Q: How does a small helical protein grip a surface that mixes greasy side chains, charged groups and exposed backbone? It has to cover the nonpolar parts while repaying the polar groups for any water they lose. The target here is the sulfurtransferase complex subunit TusB from Saccharospirillum, and the binder is a 93-residue minibinder.

Target sequence: MAFLTLTQPPTPRQLALFHVWLTSEDRLLLREDARVMIWQPNPTEAQGYIRESDAQALGGERHPDWALINDADWVEMTQQQHPVVTW

Starting binder: SRARLEARRERLKKRLERAIPRAIAKYGKNPELADALARLIEAMKKAFEILSGRGAQGLNSFEMLLKVLEKYPMESPEDIEDLIRLINQVIAN

Where do the two meet?

A: The structures and outcomes that follow are all computed predictions, with no laboratory measurement behind them. The site combines a target helix carrying R13, Q14, A16, L17, V20 and W21 with a loop at H82 and P83 that leads into a strand from V84 to W87. The binder uses its third and fourth helices, the loop connecting them and its last residue. Its M64, V68 and L86 gather around the target's W21, its E75 and D79 pair with the target's R13, and its Q89 and N93 hydrogen-bond to the strand's backbone.

Q: What does S61→D do in the binder's third helix?

A: Predicted affinity rises. Serine only grazes the target's H82 and P83, whereas aspartate hydrogen-bonds to H82. A carboxylate reaches farther than serine's hydroxyl and is a good partner for histidine, which probably explains the gain. The binder's K71 also settles against the target's V20, and its N93 against H82 and P83. This variant becomes the best design so far, and later swaps build on it.

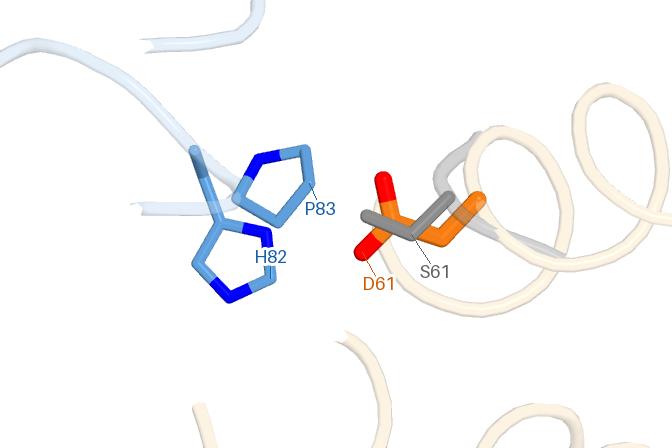
S61→D beside the target's H82 and P83, with the old side chain in gray, the new one in orange and target residues in blue. Here and below, any dashes link polar atoms that lie close in one sampled model; a bond that most other predictions lack is treated as absent in the text.

Q: And E75→R, in the connecting loop?

A: Predicted affinity falls sharply. Glutamate lies against the target's R13 and forms a salt bridge with it, while arginine finds no lasting contact. The hydrogen bonds from the binder's Y72 and P73 to R13 disappear too. Putting one positive charge beside another likely unsettles the whole loop, and E75 stays.

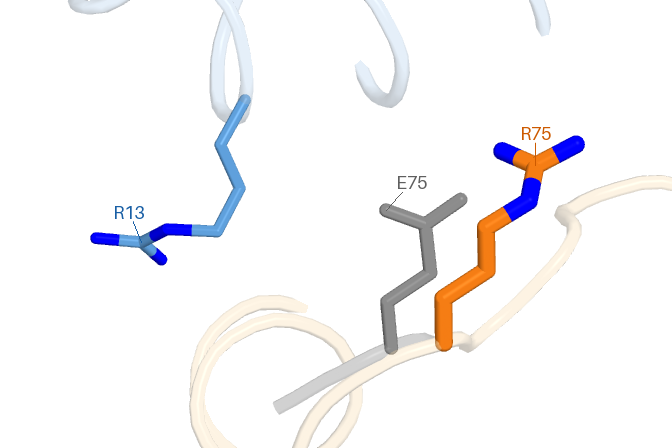
E75→R shown with the target's R13.

Q: How does V68→T fare in the third helix?

A: It brings a fall in predicted affinity. Valine touches the target's V20 and W21, but threonine keeps only V20, and a contact gained between the binder's M64 and the target's P83 does not compensate. The two side chains are nearly the same shape, so the likely cost is replacing a methyl with a hydroxyl on a nonpolar patch.

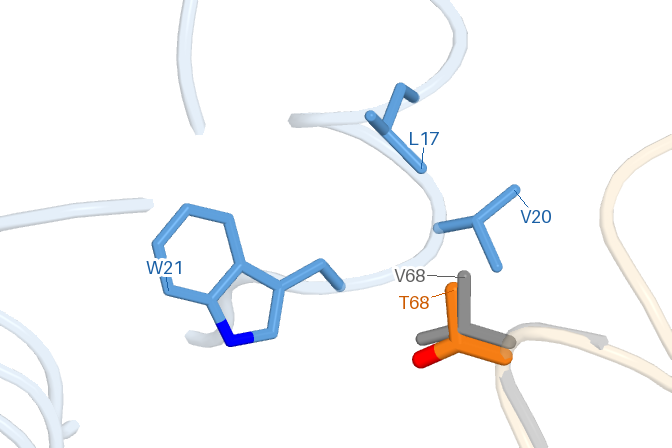
V68→T near the target's L17, V20 and W21.

Q: What about K71→N, farther along that helix?

A: Predicted affinity holds about level. Lysine rests against the target's V20, and the shorter asparagine hardly reaches it. That contact seems to be worth little. With nothing gained, the design keeps K71.

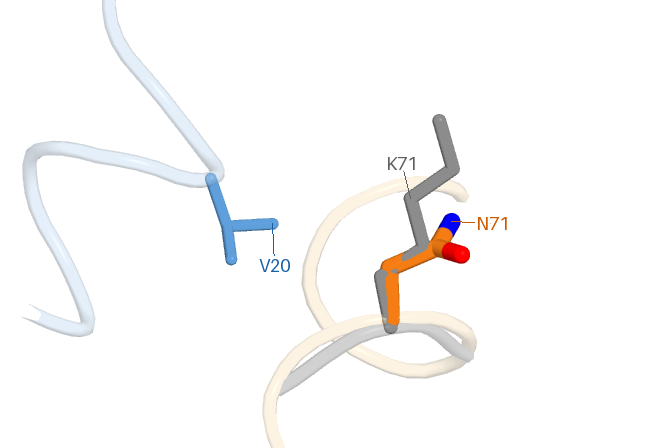
K71→N next to the target's V20.

Q: What happens with Y72→L, in the connecting loop?

A: Here predicted affinity falls. Tyrosine covers the target's A16 and L17 and hydrogen-bonds to the backbone of R13. Leucine retains just L17, and the neighboring binder residue P73 loses its own backbone hydrogen bond to R13. In this design the smaller side chain may seat the loop less well, and it is not adopted.

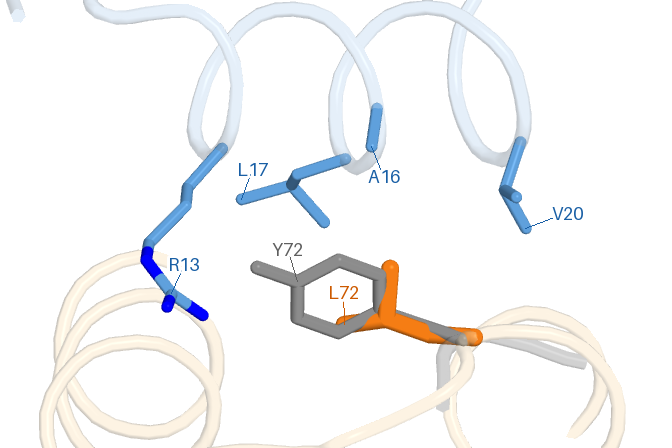
Y72→L with the target's R13, A16, L17 and V20.

Q: And V68→M?

A: There is little change in predicted affinity. Methionine keeps valine's contacts with the target's V20 and W21 and extends to L17. Meanwhile the binder's K71 leaves V20, and its Y72 loses the bond to R13's backbone. A longer nonpolar side chain appears to be acceptable here without offering a net advantage, so valine remains.

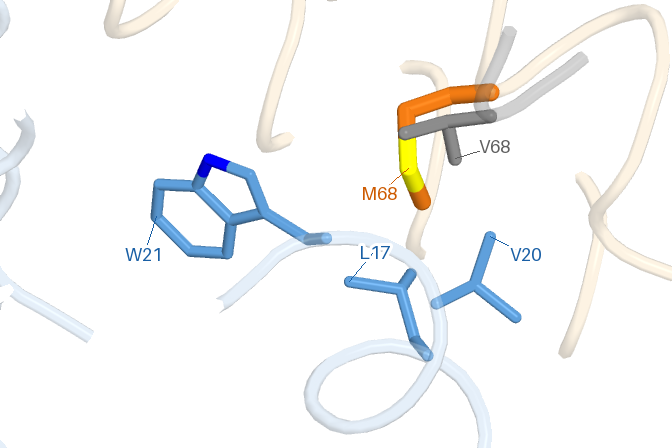
V68→M among the target's L17, V20 and W21.

Q: What comes of N93→H, at the binder's C-terminus?

A: The result is a fall in predicted affinity. Asparagine nestles against the target's H82, P83 and V84 and hydrogen-bonds to the backbone of V84. Histidine holds none of these reliably. Its ring may be too bulky to sit so close to the start of the strand.

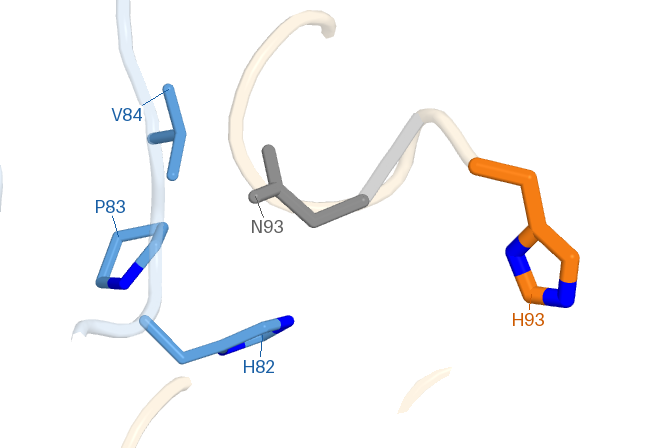
N93→H by the target's H82, P83 and V84.

Q: What does Q89→H do in the fourth helix?

A: It leaves predicted affinity essentially unchanged. Like glutamine, histidine lies against the target's V85 and hydrogen-bonds to the backbone of T86, and it also touches W87. Either side chain seems able to satisfy the strand's edge. The extra contact brings no clear benefit, and Q89 is retained.

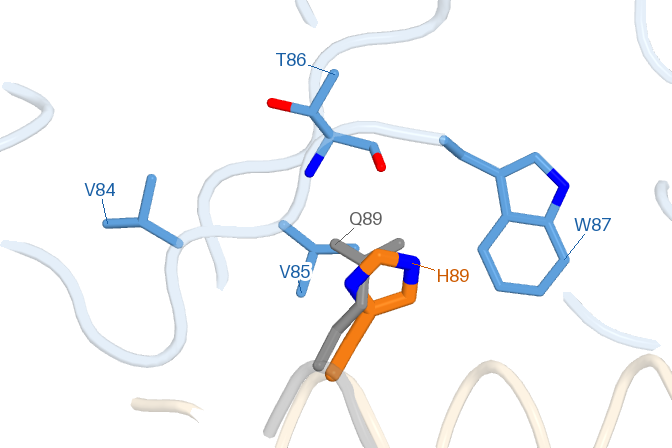
Q89→H along the target's V84, V85, T86 and W87.

Q: How about Y72→F?

A: Predicted affinity stays much the same. Without the hydroxyl, the hydrogen bond to the backbone of the target's R13 is gone, but the ring still covers A16 and L17 and now meets V20. This suggests that tyrosine's bond is dispensable when a ring fills the space. The best design so far keeps tyrosine.

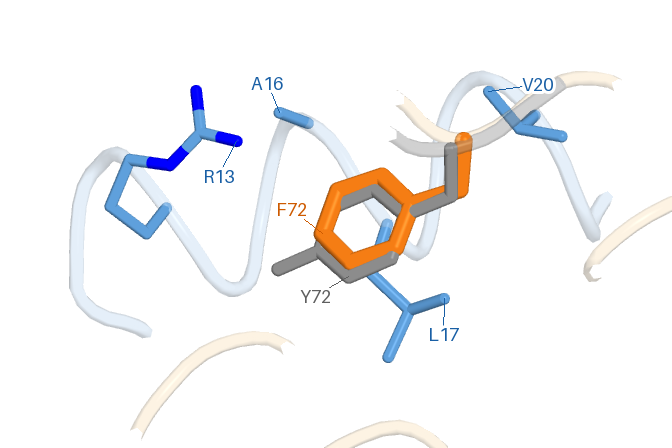
Y72→F against the target's R13, A16, L17 and V20.

Q: And E75→P?

A: A large fall in predicted affinity follows. Proline gives up the salt bridge to the target's R13 and makes no stable contact of its own, and the binder's P73 loses its bond to R13. Proline also restricts the loop's backbone. Since both a positive and a neutral replacement do badly, the common cause may be losing an acid that helps hold R13 against the loop.

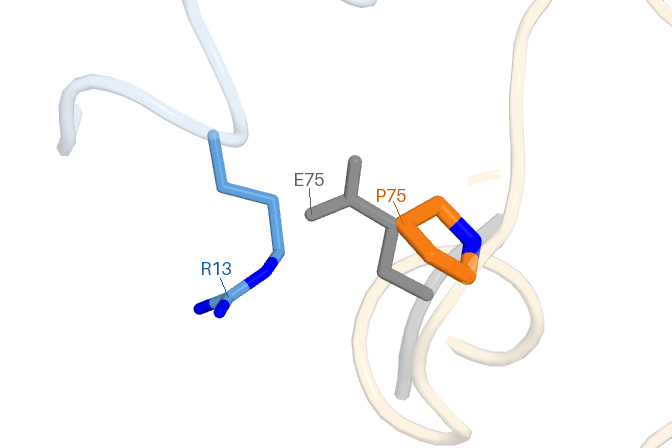
E75→P beside the target's R13.

Q: What about D82→E, in the binder's fourth helix?

A: Predicted affinity falls steeply. Aspartate rests against the target's W87. Glutamate, one methylene longer, hydrogen-bonds to W87 and reaches R13 and Q14, but the binder's Y72 and P73 both lose their hydrogen bonds to R13. The added length plausibly disturbs how R13 meets the loop, so a swap that conserves charge and makes new contacts can still be costly.

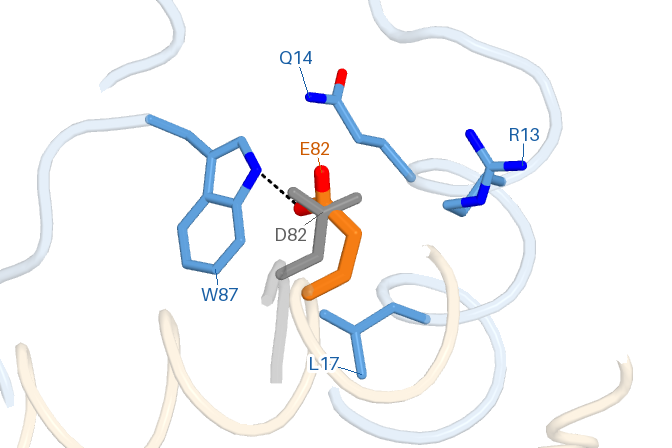
D82→E with the target's R13, Q14, L17 and W87.

Q: How does D79→R turn out, in the same helix?

A: The fall in predicted affinity is large. Aspartate forms a salt bridge with the target's R13, and with arginine in its place the binder cannot be positioned on the target with confidence. New contacts therefore cannot be described, though repulsion from R13 is a reasonable guess at the cause.

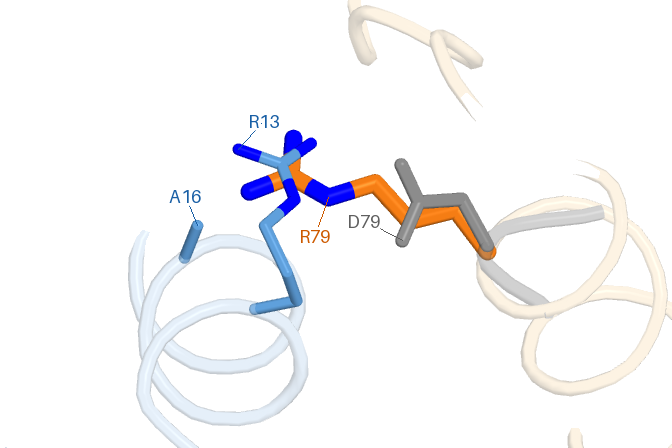
D79→R, with the variant laid onto the earlier design's pose, near the target's R13 and A16.

Q: And Y72→M?

A: With methionine, predicted affinity falls a long way. It still touches the target's A16 and L17 and loses the hydrogen bond to R13's backbone. Phenylalanine lacks that bond too and fares much better, so the contacts do not explain the size of the fall.

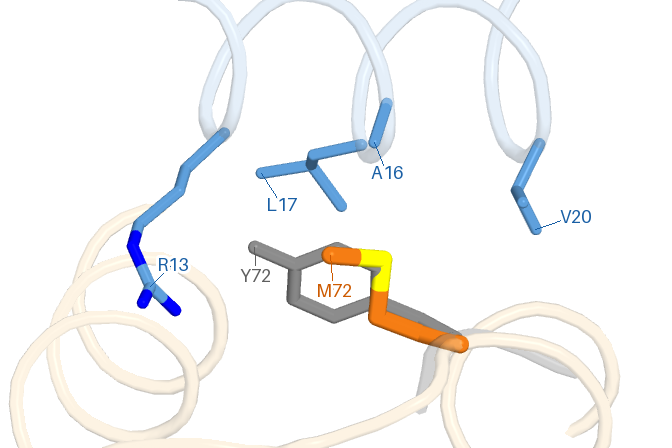
Y72→M alongside the target's R13, A16, L17 and V20.

Q: What does N93→S do?

A: Predicted affinity hardly moves. Serine gives up side-by-side contact with the target's V84 but preserves the hydrogen bond to its backbone, stays against H82 and P83, and hydrogen-bonds to H82. The binder's D82 also meets the target's Q14. Set beside histidine, this suggests that the terminus suits a small polar residue. N93 is kept.

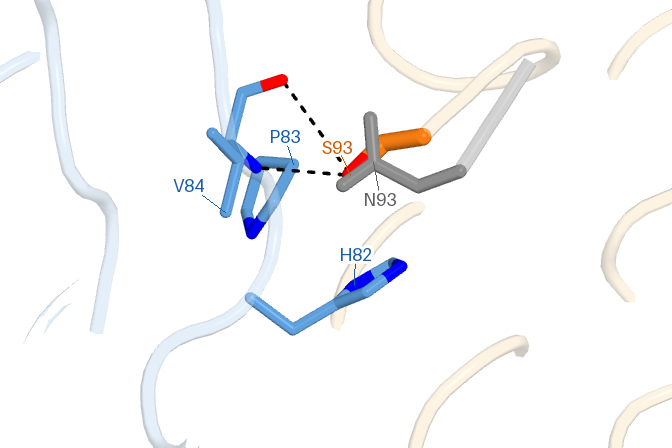
N93→S at the target's H82, P83 and V84.

Q: What happens with M64→R, in the third helix?

A: This swap makes predicted affinity rise. Methionine leans on the target's W21, whereas arginine hydrogen-bonds to the backbone of W21 and forms a salt bridge with D26. Its length and charged tip apparently let it use polar partners at the rim of the nonpolar patch. Elsewhere, the binder's D82 gains contact with the target's Q14, and its K71 leaves V20. The best design so far now carries S61→D/M64→R.

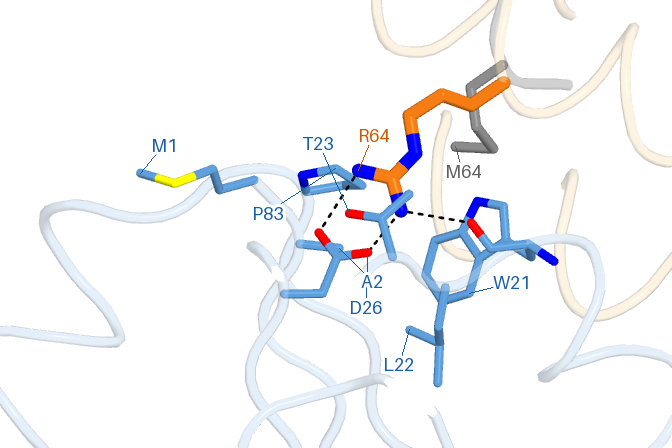
M64→R amid the target's M1, A2, W21, L22, T23, D26 and P83.

Q: On that design, how does Y72→K fare?

A: Predicted affinity falls heavily. Lysine lies across the target's A16, L17 and V20, but tyrosine's bond to R13 is lost, along with the bond from the binder's P73 and the salt bridge from its E75. The binder's D82 also leaves the target's Q14. New contacts, from the binder's Q57 to the backbone of H82 and from its L86 to L17 and W87, do not make up for this. A positive charge probably sits badly on a nonpolar surface so near R13.

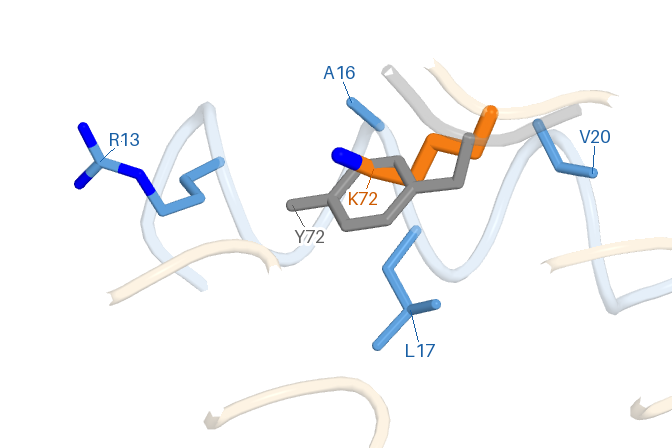
Y72→K near the target's R13, A16, L17 and V20.

Q: And Y72→L, now with R64 present?

A: Predicted affinity is about level with that of the best design so far. Leucine touches both A16 and L17 on the target, and the binder's P73 keeps its bond to R13, although tyrosine's hydrogen bond and the E75 salt bridge are lost. The same swap was harmful before R64 was added, so its effect seems to depend on the rest of the design, and a ring is not strictly required. Tyrosine stays.

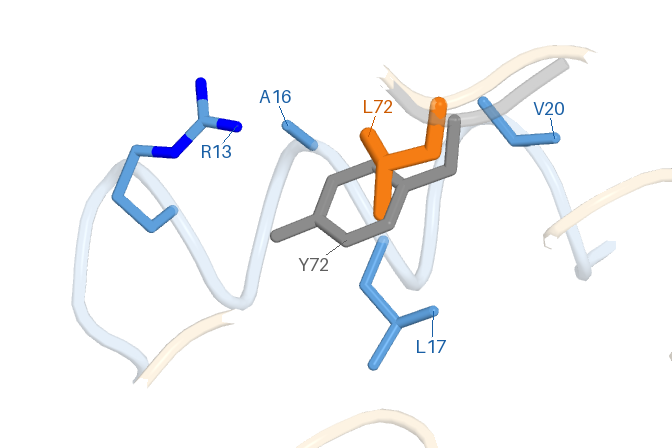
Y72→L in the R64 design, with the target's R13, A16, L17 and V20.

Q: What about Y72→A?

A: For alanine, predicted affinity falls. It only brushes the target's V20, giving up tyrosine's contacts with R13, A16 and L17, and the binder's P73 loses its bond to R13. A methyl group is probably too small to support the loop against the helix. Yet the fall is milder than with methionine or lysine, so size alone does not account for this position.

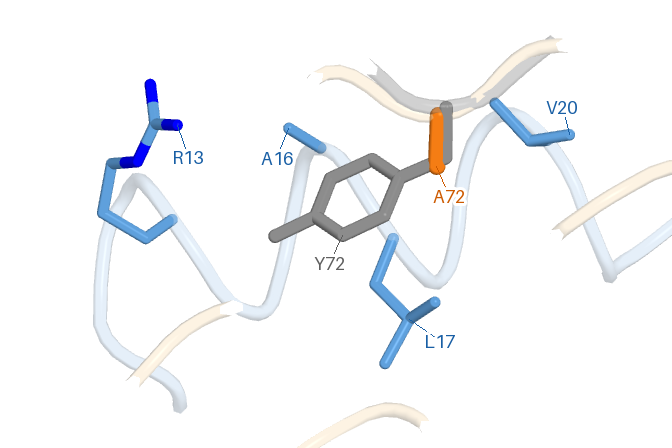
Y72→A facing the target's R13, A16, L17 and V20.

Q: Which design is best overall?

A: The one carrying S61→D/M64→R. Its predicted affinity is far above that of the starting binder, and its interface is modelled with confidence.

Final binder: SRARLEARRERLKKRLERAIPRAIAKYGKNPELADALARLIEAMKKAFEILSGRGAQGLNDFERLLKVLEKYPMESPEDIEDLIRLINQVIAN

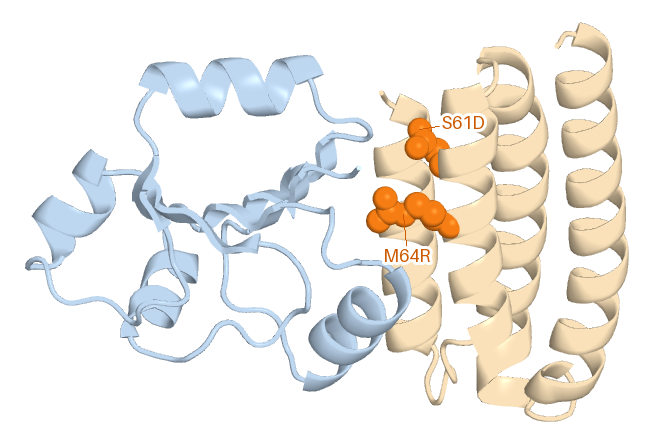
The whole final complex, with the target in pale blue, the binder in pale orange and the changed side chains, D61 and R64, as orange spheres.

Q: What does this target want from a binder?

A: The predictions favor acids around the target's R13, with glutamate at binder position 75, aspartate at 79 and aspartate rather than glutamate at 82. In the middle they favor a nonpolar side chain at 68, valine or methionine, against the target's V20 and W21. At 72, tyrosine or phenylalanine suits the target's A16 and L17, while leucine is tolerated only in the design with R64. The binder's L86 and V90 add nonpolar contact, though no variant tests them.

The gains come from polar matches at the rim: aspartate at 61 for the target's H82, and arginine at 64 for its D26 and the backbone of W21. Along the strand, the predictions favor keeping hydrogen bonds to the target's backbone, with glutamine or histidine at 89 and asparagine or serine at 93. They argue against positive charge near R13, proline at 75, threonine at 68, methionine or alanine at 72, and histidine at the terminus. A new contact is best judged together with what it displaces, especially around R13.